The target is a bacterial MOSC domain-containing protein.

Target sequence: MSLSADSMTVSRPPDGLELLGTIVRLQVQTSSLKCGTRPRSWYNPEFIRAVPALRLDDGGVTGWDDGDIADVHHRDHPHSKYRGENGLSVGFTGHYARMRDRFGAHLVDGIAGENILVEADQEFAEEELAGGIVIVGEAASIALEAVQHAPPCVEFSKFCADYAFDQPADAMITDTLQYLNLGMRGFYATLADGSPSPASVAIGDAVYRRVR

Starting minibinder sequence: MSRYSEAERDELAAKVAELMVALARRKNPGLSDEDVEKLDERYARRAKYYARNGQIEEVYRYAKRRLR

Modelled complex:
């Protein structure tokens, strides 16, 4: 039994990592982005704040911009939406390009409020990120685990479809929720146990996926 | 660079808010006066976000094109 030797040569990244891209935007949500009550609730991006750096610790995400700015999901936020985990959200510019093609240019980069936006032209399925994400900064590497798609919400779906806010959800919003699902609108991930804490990320940091 | 001044961005934000309200009214011709007041406030807040993040010019071109 013989193998086709030369066709099996594969260049692989060191330590089972493949580059996805670099961080181009970091953000915190200073308050909830969902306003009003259903069925008239709506999406308000006013509370998304871009910051030059983030710090991750066991309570969640804190932005840095000449001072600490807590994300509304951080345990210590005055109106915290903390869910018992140190998770964060990640998005990719290739997903925004797809969403703009579908819904329009009002979907500017970062409008979904993810903490970390990675510049990458391709679109990623949840399965491609299942091995985890590694962010490499100047001082340390940060491992993110438990990557899963971020479920879309009705409020953001109405925003994407540019609905008048007072309309109840209908078949168009159902179709929009399905389109945004399964990672199109982004992903959640969790800082791995045993990571340096606090851990910092900055604009320009390289972002990899684990392939093994 | 050829970035707009703060005053020019504020003016564009007001125009974007007006255009987005006009688009919403075209899509929903039965809106009440109360609904229109809510749209005015909401789109003013949305346009402020775009202006703060340096994204208002792209959204302005989009809204103008869609309203035609």
């Amino acid at each position: 039994m013989s193998l086709s030797a030369d066709s099996m040569t594969v260049s692989r990244p060191p330590d089972g990592l493949e580059l996805l891209g670099t961080i181009v935007r970091l953000q915190v949500q200073t308050s909830s982005l969902k306003c009003g009550t259903r069925p008239r609730s709506w999406y308000n991006p006013e509370f998304i704040r871009a910051v030059p750096a983030l710090r991750l610790d066991d309570g969640g995400v804190t932005g840095w911009d000449d001072g600490d700015i807590a994300d509304v999901h951080h345990r210590d936020h005055p109106h915290s939406k903390y869910r018992g985990e140190n998770g964060l959200s990640v998005g990719f510019t290739g997903h925004y390009a797809r969403m703009r093609d579908r819904f329009g240019a009002h979907l500017v980069d970062g409008i979904a409020g993810e903490n970390i936006l990675v510049e990458a032209d391709q679109e990623f399925a949840e399965e491609e990120l299942a091995g985890g994400i590694v962010i490499v900064g100047e001082a340390a590497s940060i491992a993110l685990e438990a990557v899963q798609h971020a479920p879309p919400c009705v409020e953001f779906s109405k925003f994407c479809a540019d609905y008048a806010f007072d309309q109840p959800a209908d078949a168009m919003i159902t179709d929009t929720l399905q389109y945004l699902n399964l990672g199109m609108r982004g992903f959640y991930a969790t800082l791995a146990d045993g990571s340096p804490s606090p851990a910092s990320v900055a604009i320009g940091d390289a972002v990899y996926r684990r392939v093994r | 660079m050829s970035r707009y001044s703060e005053a020019e961005r504020d003016e564009l934000a007001a125009k974007v808010a007006e255009l987005m309200v006009a688009l919403a009214r075209r899509k929903n011709p039965g809106l009440s006066d109360e609904d229109v007041e809510k749209l005015d406030e909401r789109y003013a807040r949305r346009a402020k976000y775009y202006a703060r993040n340096g994204q208002i010019e792209e959204v302005y071109r989009y809204a103008k094109r869609r309203l035609r």

All structures and outcomes here come from comparing computed models of the complex, and none has been measured.

## R52V

How does the R52V substitution alter the interaction between the binder and the target?

It leaves the predicted interaction about the same. In the starting design, which is the first baseline, R52 on binder helix 2 hydrogen bonds to the backbone of target E46 and I48. Valine's short side chain cannot make such bonds and finds no lasting contact. These bonds therefore appear dispensable, at least with valine in place. With nothing gained, the baseline keeps R52.

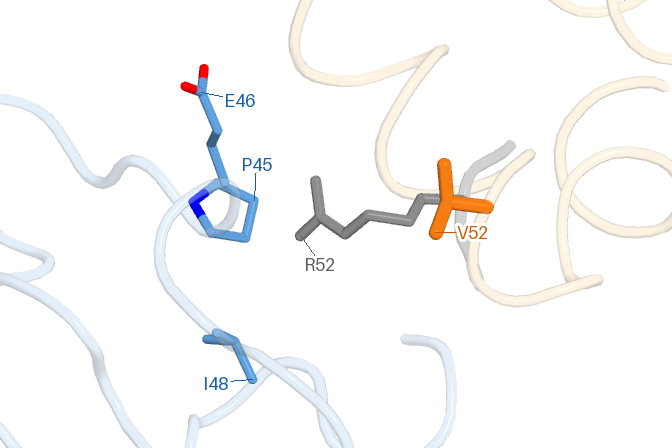
R52V beside target E46 and I48, with the old side chain in gray, the new one in orange and target residues in blue. Only one of the repeated predictions is pictured each time, with dashes for its possible hydrogen bonds; the discussion ignores those that don't recur across predictions.

## D35E

How would you describe the impact of D35E on binding?

Positive, according to the prediction. D35, on binder helix 2, sits close to target D166, so negative charges face each other. Glutamate has the same charge on a longer side chain and makes no persistent contact with the target. The benefit may come from easing the repulsion, since E35 forms no new bond. D35E joins the baseline.

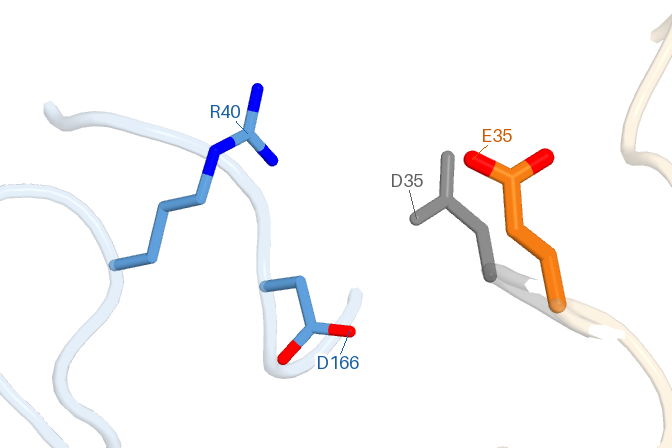
D35E with target R40 and D166.

## R52E

Is R52E good or bad for binding?

It is predicted to be very bad. Glutamate at this helix 2 position gives up arginine's hydrogen bonds to the backbone of target E46 and I48 and finds no stable partner. Valine loses the same bonds without harm, so their loss alone cannot explain the drop. A negative charge near target E46 may contribute, but the contacts do not establish the cause. R52 stays.

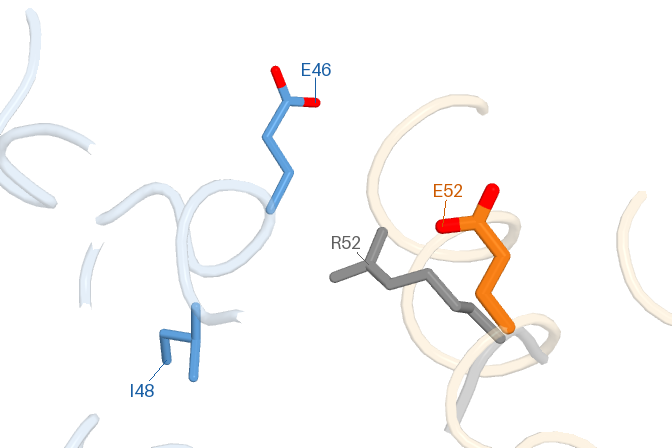
R52E with target E46 and I48.

## R42K/Q55G

What consequence does R42K/Q55G have for binding to the target?

Essentially none, as predicted binding is about unchanged. In the baseline, R42 on helix 2 rests against target W42 and F165 and forms a salt bridge with target D166. Lysine trades these contacts for hydrogen bonds to the backbone of target Y163 and A164. On helix 3, binder Q55 lies against target V108 and bonds to the backbone of target D109, whereas glycine only grazes V108.

Elsewhere, binder N53 now bonds to target R25 through its backbone instead of its side chain, and binder Y62 loses its packing against target H106. Gains and losses may cancel, but the effects of the two substitutions cannot be separated. Neither is kept.

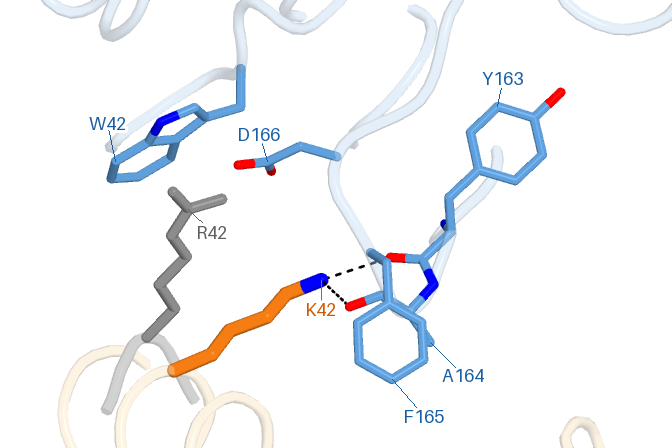
R42K with target W42, Y163, A164, F165 and D166.

## R52F

How does R52F alter the binder's interaction with the target?

The predicted interaction is greatly diminished. Phenylalanine puts a rigid, nonpolar ring on helix 2 where arginine bonds to the backbone of target E46 and I48. The mutant cannot be placed reliably on the target, so there are no new contacts to interpret. The ring may fit this polar spot less easily than a compact valine does, though that is only an inference. The baseline stands.

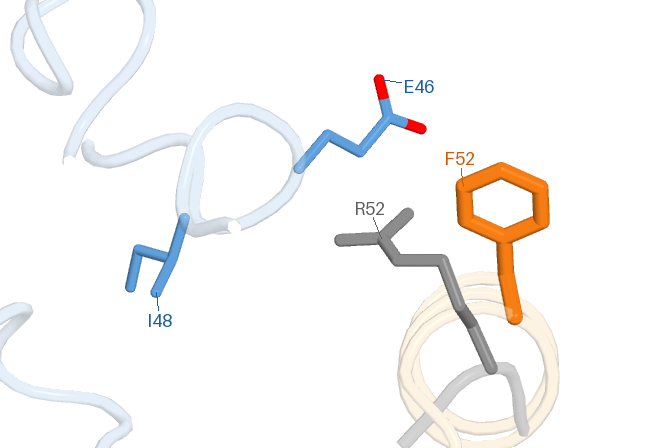
R52F with target E46 and I48.

## K38R/Y49W

How would you describe the impact of K38R/Y49W on binding?

Negative, going by the models. Both positions lie on binder helix 2. Arginine at 38 preserves lysine's salt bridge with target D166. Binder Y49 nestles against target P45, I48 and I111. Tryptophan keeps those neighbors, extends to target E46 and V108, and hydrogen bonds to the backbone of target P45 and I48. Binder Y43 also gains contact with target F165.

The added contacts do not explain the decline, and neither substitution can be blamed alone. Touching more of the target does not necessarily improve a design, and the pair is dropped.

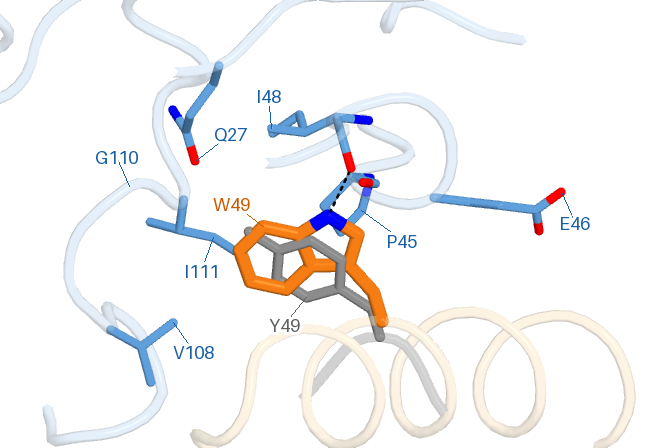
Y49W with target P45, E46, I48, V108 and I111.

## N28Y

Good or bad for binding: N28Y?

Bad, in the prediction. N28 lies in the binder loop between helices 1 and 2 and only brushes target A164 and Q167 in this baseline. Tyrosine lays its ring against target A164 and F165. That looks like a reasonable match for a nonpolar patch, so the contacts leave the loss unexplained. The mutant is set aside.

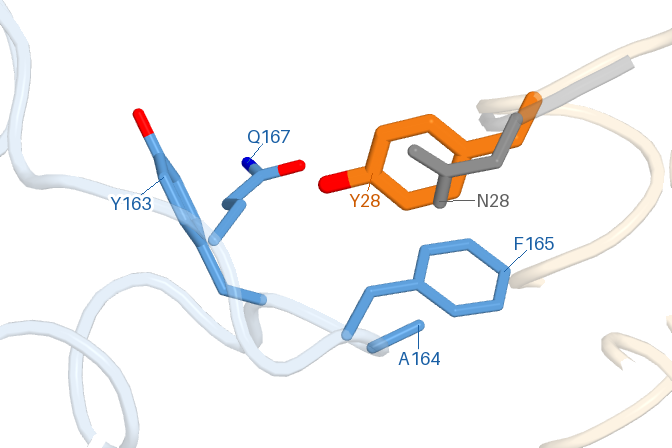
N28Y with target Y163, A164, F165 and Q167.

## R52L

What consequence does R52L have for binding?

Predicted binding becomes much weaker. Leucine loses the hydrogen bonds from helix 2 to the backbone of target E46 and I48 and holds no contact of its own, although binder Y49 now touches target E46. Leucine and valine are both nonpolar and both lose these bonds, yet only valine is tolerated. Its smaller size may matter, since glutamate, phenylalanine and leucine all reach farther without offering arginine's hydrogen bond donors. The baseline retains R52.

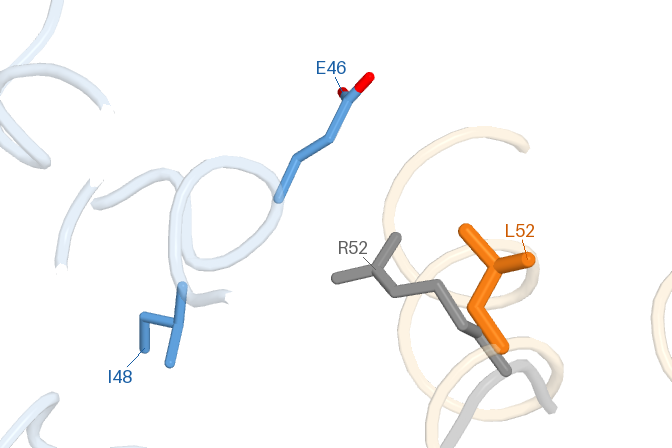
R52L with target E46 and I48.

## Y43R

How does the Y43R substitution change the interaction with the target?

The modelled interaction is sharply diminished. Y43, on binder helix 2, hydrogen bonds to target D162 in the baseline. Arginine could in principle pair with that acid, but the mutant has no trustworthy bound arrangement. The tyrosine ring may supply a shape, or position its hydroxyl, in a way that a flexible, charged chain cannot copy. Y43 remains.

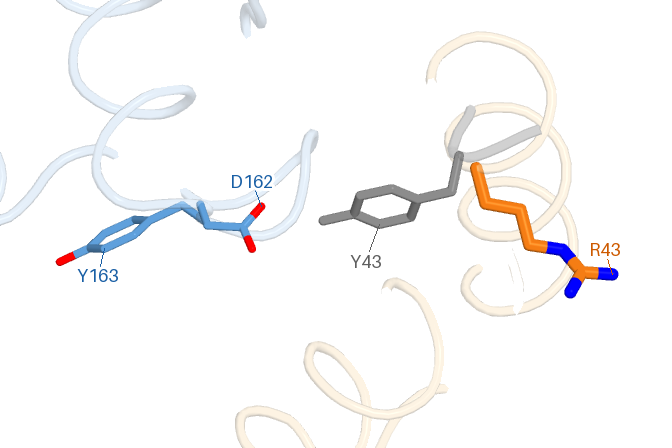
Y43R, overlaid on the baseline's pose, with target D162 and Y163.

## Y62W

How would you describe the effect of Y62W on binding?

It is expected to be positive. Y62, on binder helix 3, lies across target G104, A105 and H106 and hydrogen bonds to H106. Tryptophan covers the same loop without that bond. Glycine and alanine leave the loop's backbone accessible, so a broader ring may fit against it well enough to outweigh the lost bond. The baseline now carries D35E/Y62W.

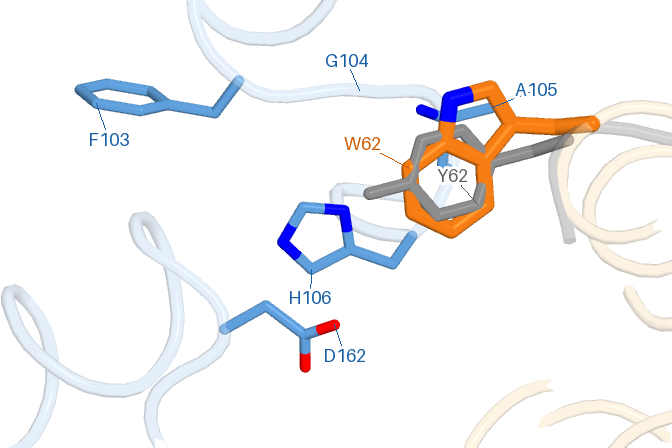
Y62W with target F103, G104, A105 and H106.

## Y49F

Is Y49F good or bad for binding?

Very bad, as computed. On helix 2, phenylalanine retains tyrosine's contacts with target P45, I48 and I111 and adds target V108, while binder R45 gains packing against target E46. The only chemical difference is the missing hydroxyl. That group seems to matter, but it has no evident hydrogen bond to the target, and the contacts do not account for so large a loss. Y49 is retained.

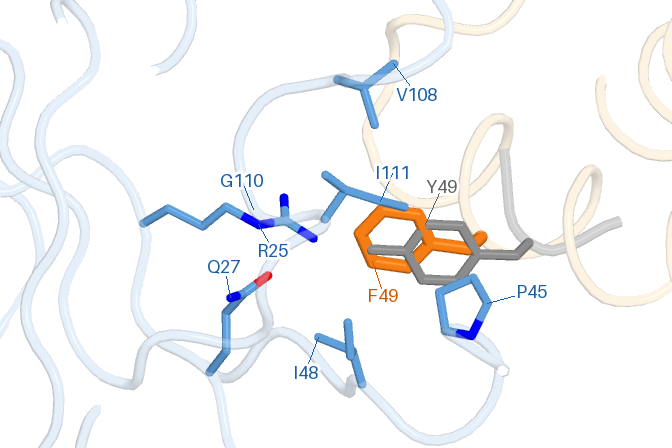
Y49F with target P45, I48, V108 and I111.

## M20Y

What does M20Y do to binding?

Binding is predicted to become much weaker. M20, on binder helix 1, makes only glancing contact with target H106 and D162, and tyrosine engages them no better. Meanwhile, binder Y43 loses its hydrogen bond to target D162. Replacing flexible methionine with a stiff ring may disturb that nearby bond, a reading consistent with the poor result for Y43R. The baseline keeps M20.

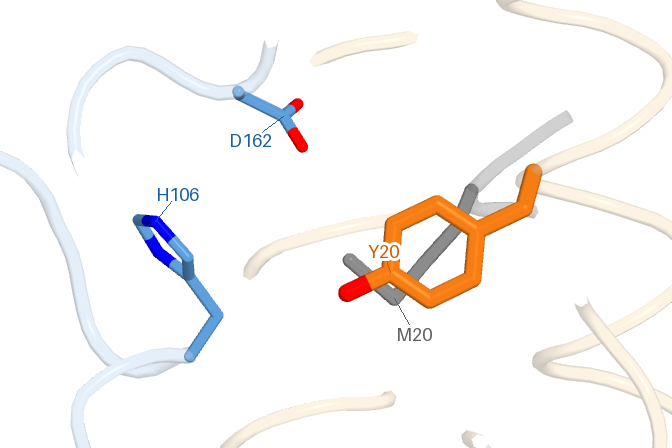
M20Y with target H106 and D162.

## K27N/R42N

How does K27N/R42N alter the interaction between binder and target?

It greatly diminishes the predicted interaction. K27, on binder helix 1, hydrogen bonds to the backbone of target A161 and D162. R42, on helix 2, leans on target W42 and F165 and pairs with target D166. The mutant yields no dependable placement on the target. Asparagine removes both reach and positive charge at each site, which may be the cause, but the damage cannot be assigned to either substitution. Both are discarded.

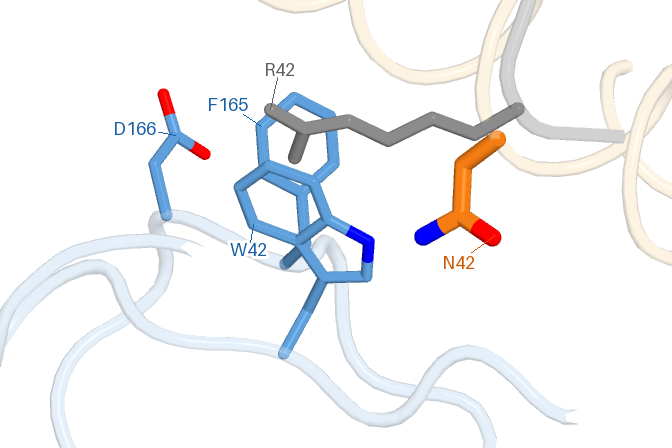
R42N with target W42, F165 and D166.

## N28Q/K38E

How would you describe the impact of N28Q/K38E on binding?

Positive, the models suggest. In the current baseline, the binder's loop residue N28 hydrogen bonds to target Q167. The longer glutamine instead rests on target Y163 and bonds to the backbone of target A164 and F165. On helix 2, reversing the charge at 38 exchanges a salt bridge with target D166 for one with target R40 and adds contact with target F165.

Binder E35 now pairs with target R40 too, binder R42 bonds to that residue's backbone, and binder M20 settles against target H106. Better charge matching and a closer loop fit could both contribute, so neither substitution gets sole credit. Both enter the baseline.

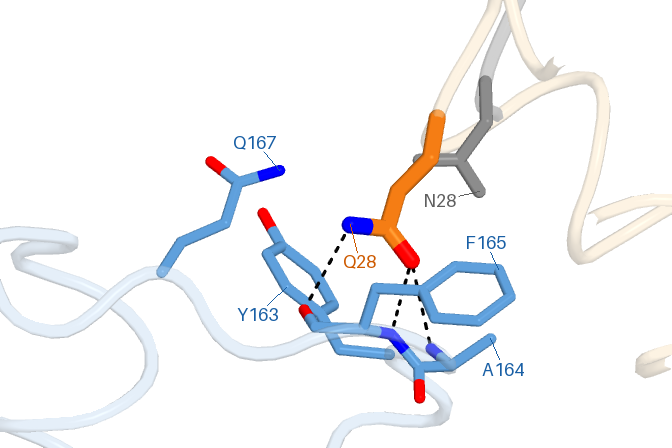
N28Q with target Y163, A164, F165 and Q167.

## Y49F on the updated baseline

With N28Q/K38E in place, is Y49F good or bad for binding?

It is again predicted to be bad, though less severely. Tyrosine and phenylalanine at this helix 2 position both sit against target P45, I48 and I111, so the contacts offer no explanation. Still, a loss in two different backgrounds strengthens the inference that the hydroxyl is useful. Y49 stays.

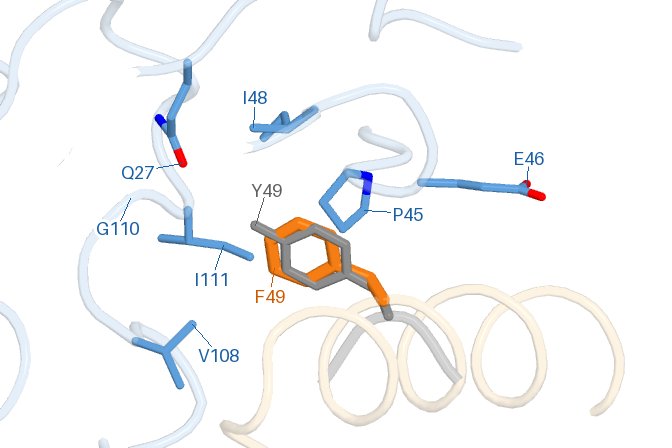
Y49F with target P45, E46, I48 and I111.

## R46Y

What consequence does R46Y have for binding to the target?

Modelled binding becomes weaker. R46, on binder helix 2, lies against target F159 and forms a salt bridge with target D162. Tyrosine keeps the F159 contact, reaches target W42 and P45, and bonds to the backbone of the target's Y43, but cannot form the salt bridge.

Other contacts shift as well. Binder M20 moves from target H106 to Y163, binder L23 also meets Y163, and binder K27 bonds to the backbone of target A164. Binder Q28 loses its packing on Y163 and its bond to A164. The lost charge pair, this rearrangement or both may outweigh the new contacts. The baseline keeps R46.

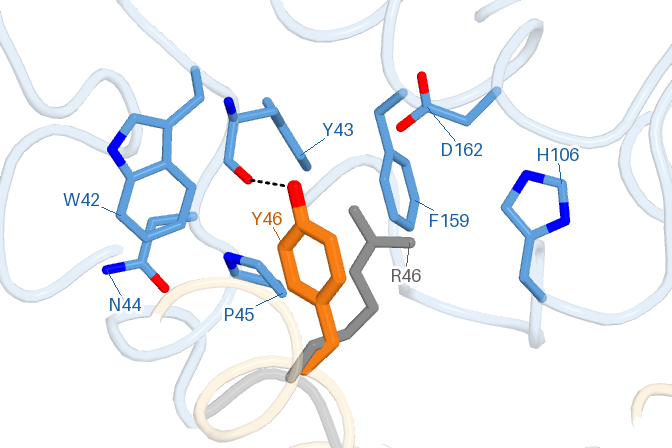
R46Y with target W42, Y43, P45, F159 and D162.

## The design and its interface

The best design overall carries N28Q/D35E/K38E/Y62W. It is predicted to be far better than the starting design, and its interface is modelled with confidence.

Final sequence: MSRYSEAERDELAAKVAELMVALARRKQPGLSDEEVEELDERYARRAKYYARNGQIEEVYRWAKRRLR

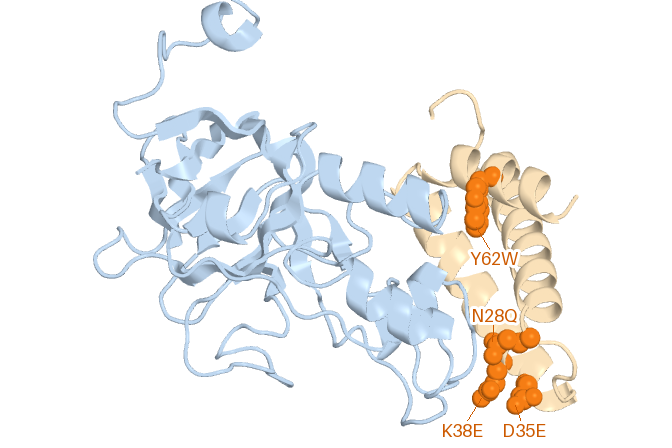
The whole final complex, with the target in pale blue, the binder in pale orange and the side chains that differ from the start as orange spheres.

The predictions favor a binder whose helix 2 carries most of the interface, with charges matched to the target's. Glutamates at binder positions 35 and 38 pair with target R40 and join binder L31 and L39 around target F165. Long, basic side chains follow: binder R42 lies against target W42, binder R45 pairs with target E46, and binder R46 pairs with target D162. Tyrosine is favored at binder position 43, where it bonds to target D162, and at 49, where it meets target P45, I48 and I111.

Beyond that helix, the models favor a broad tryptophan ring at 62 against the target loop from G104 to H106. Glutamine at 28, tested together with E38, reaches the backbone of target A164 and F165. Binder K27, Y50, R52 and Q55 also bond to the target's backbone, although R52V and the R42K/Q55G pair are tolerated.

The predictions argue against aspartate at binder position 35, tyrosine at 20, 28 or 46, arginine at 43, phenylalanine at 49, and glutamate, leucine or phenylalanine at 52. They also disfavor the pairs K27N/R42N and K38R/Y49W. Added aromatic bulk helps only at 62 among these mutants, and elsewhere it accompanies weaker predicted binding even when it touches more of the target.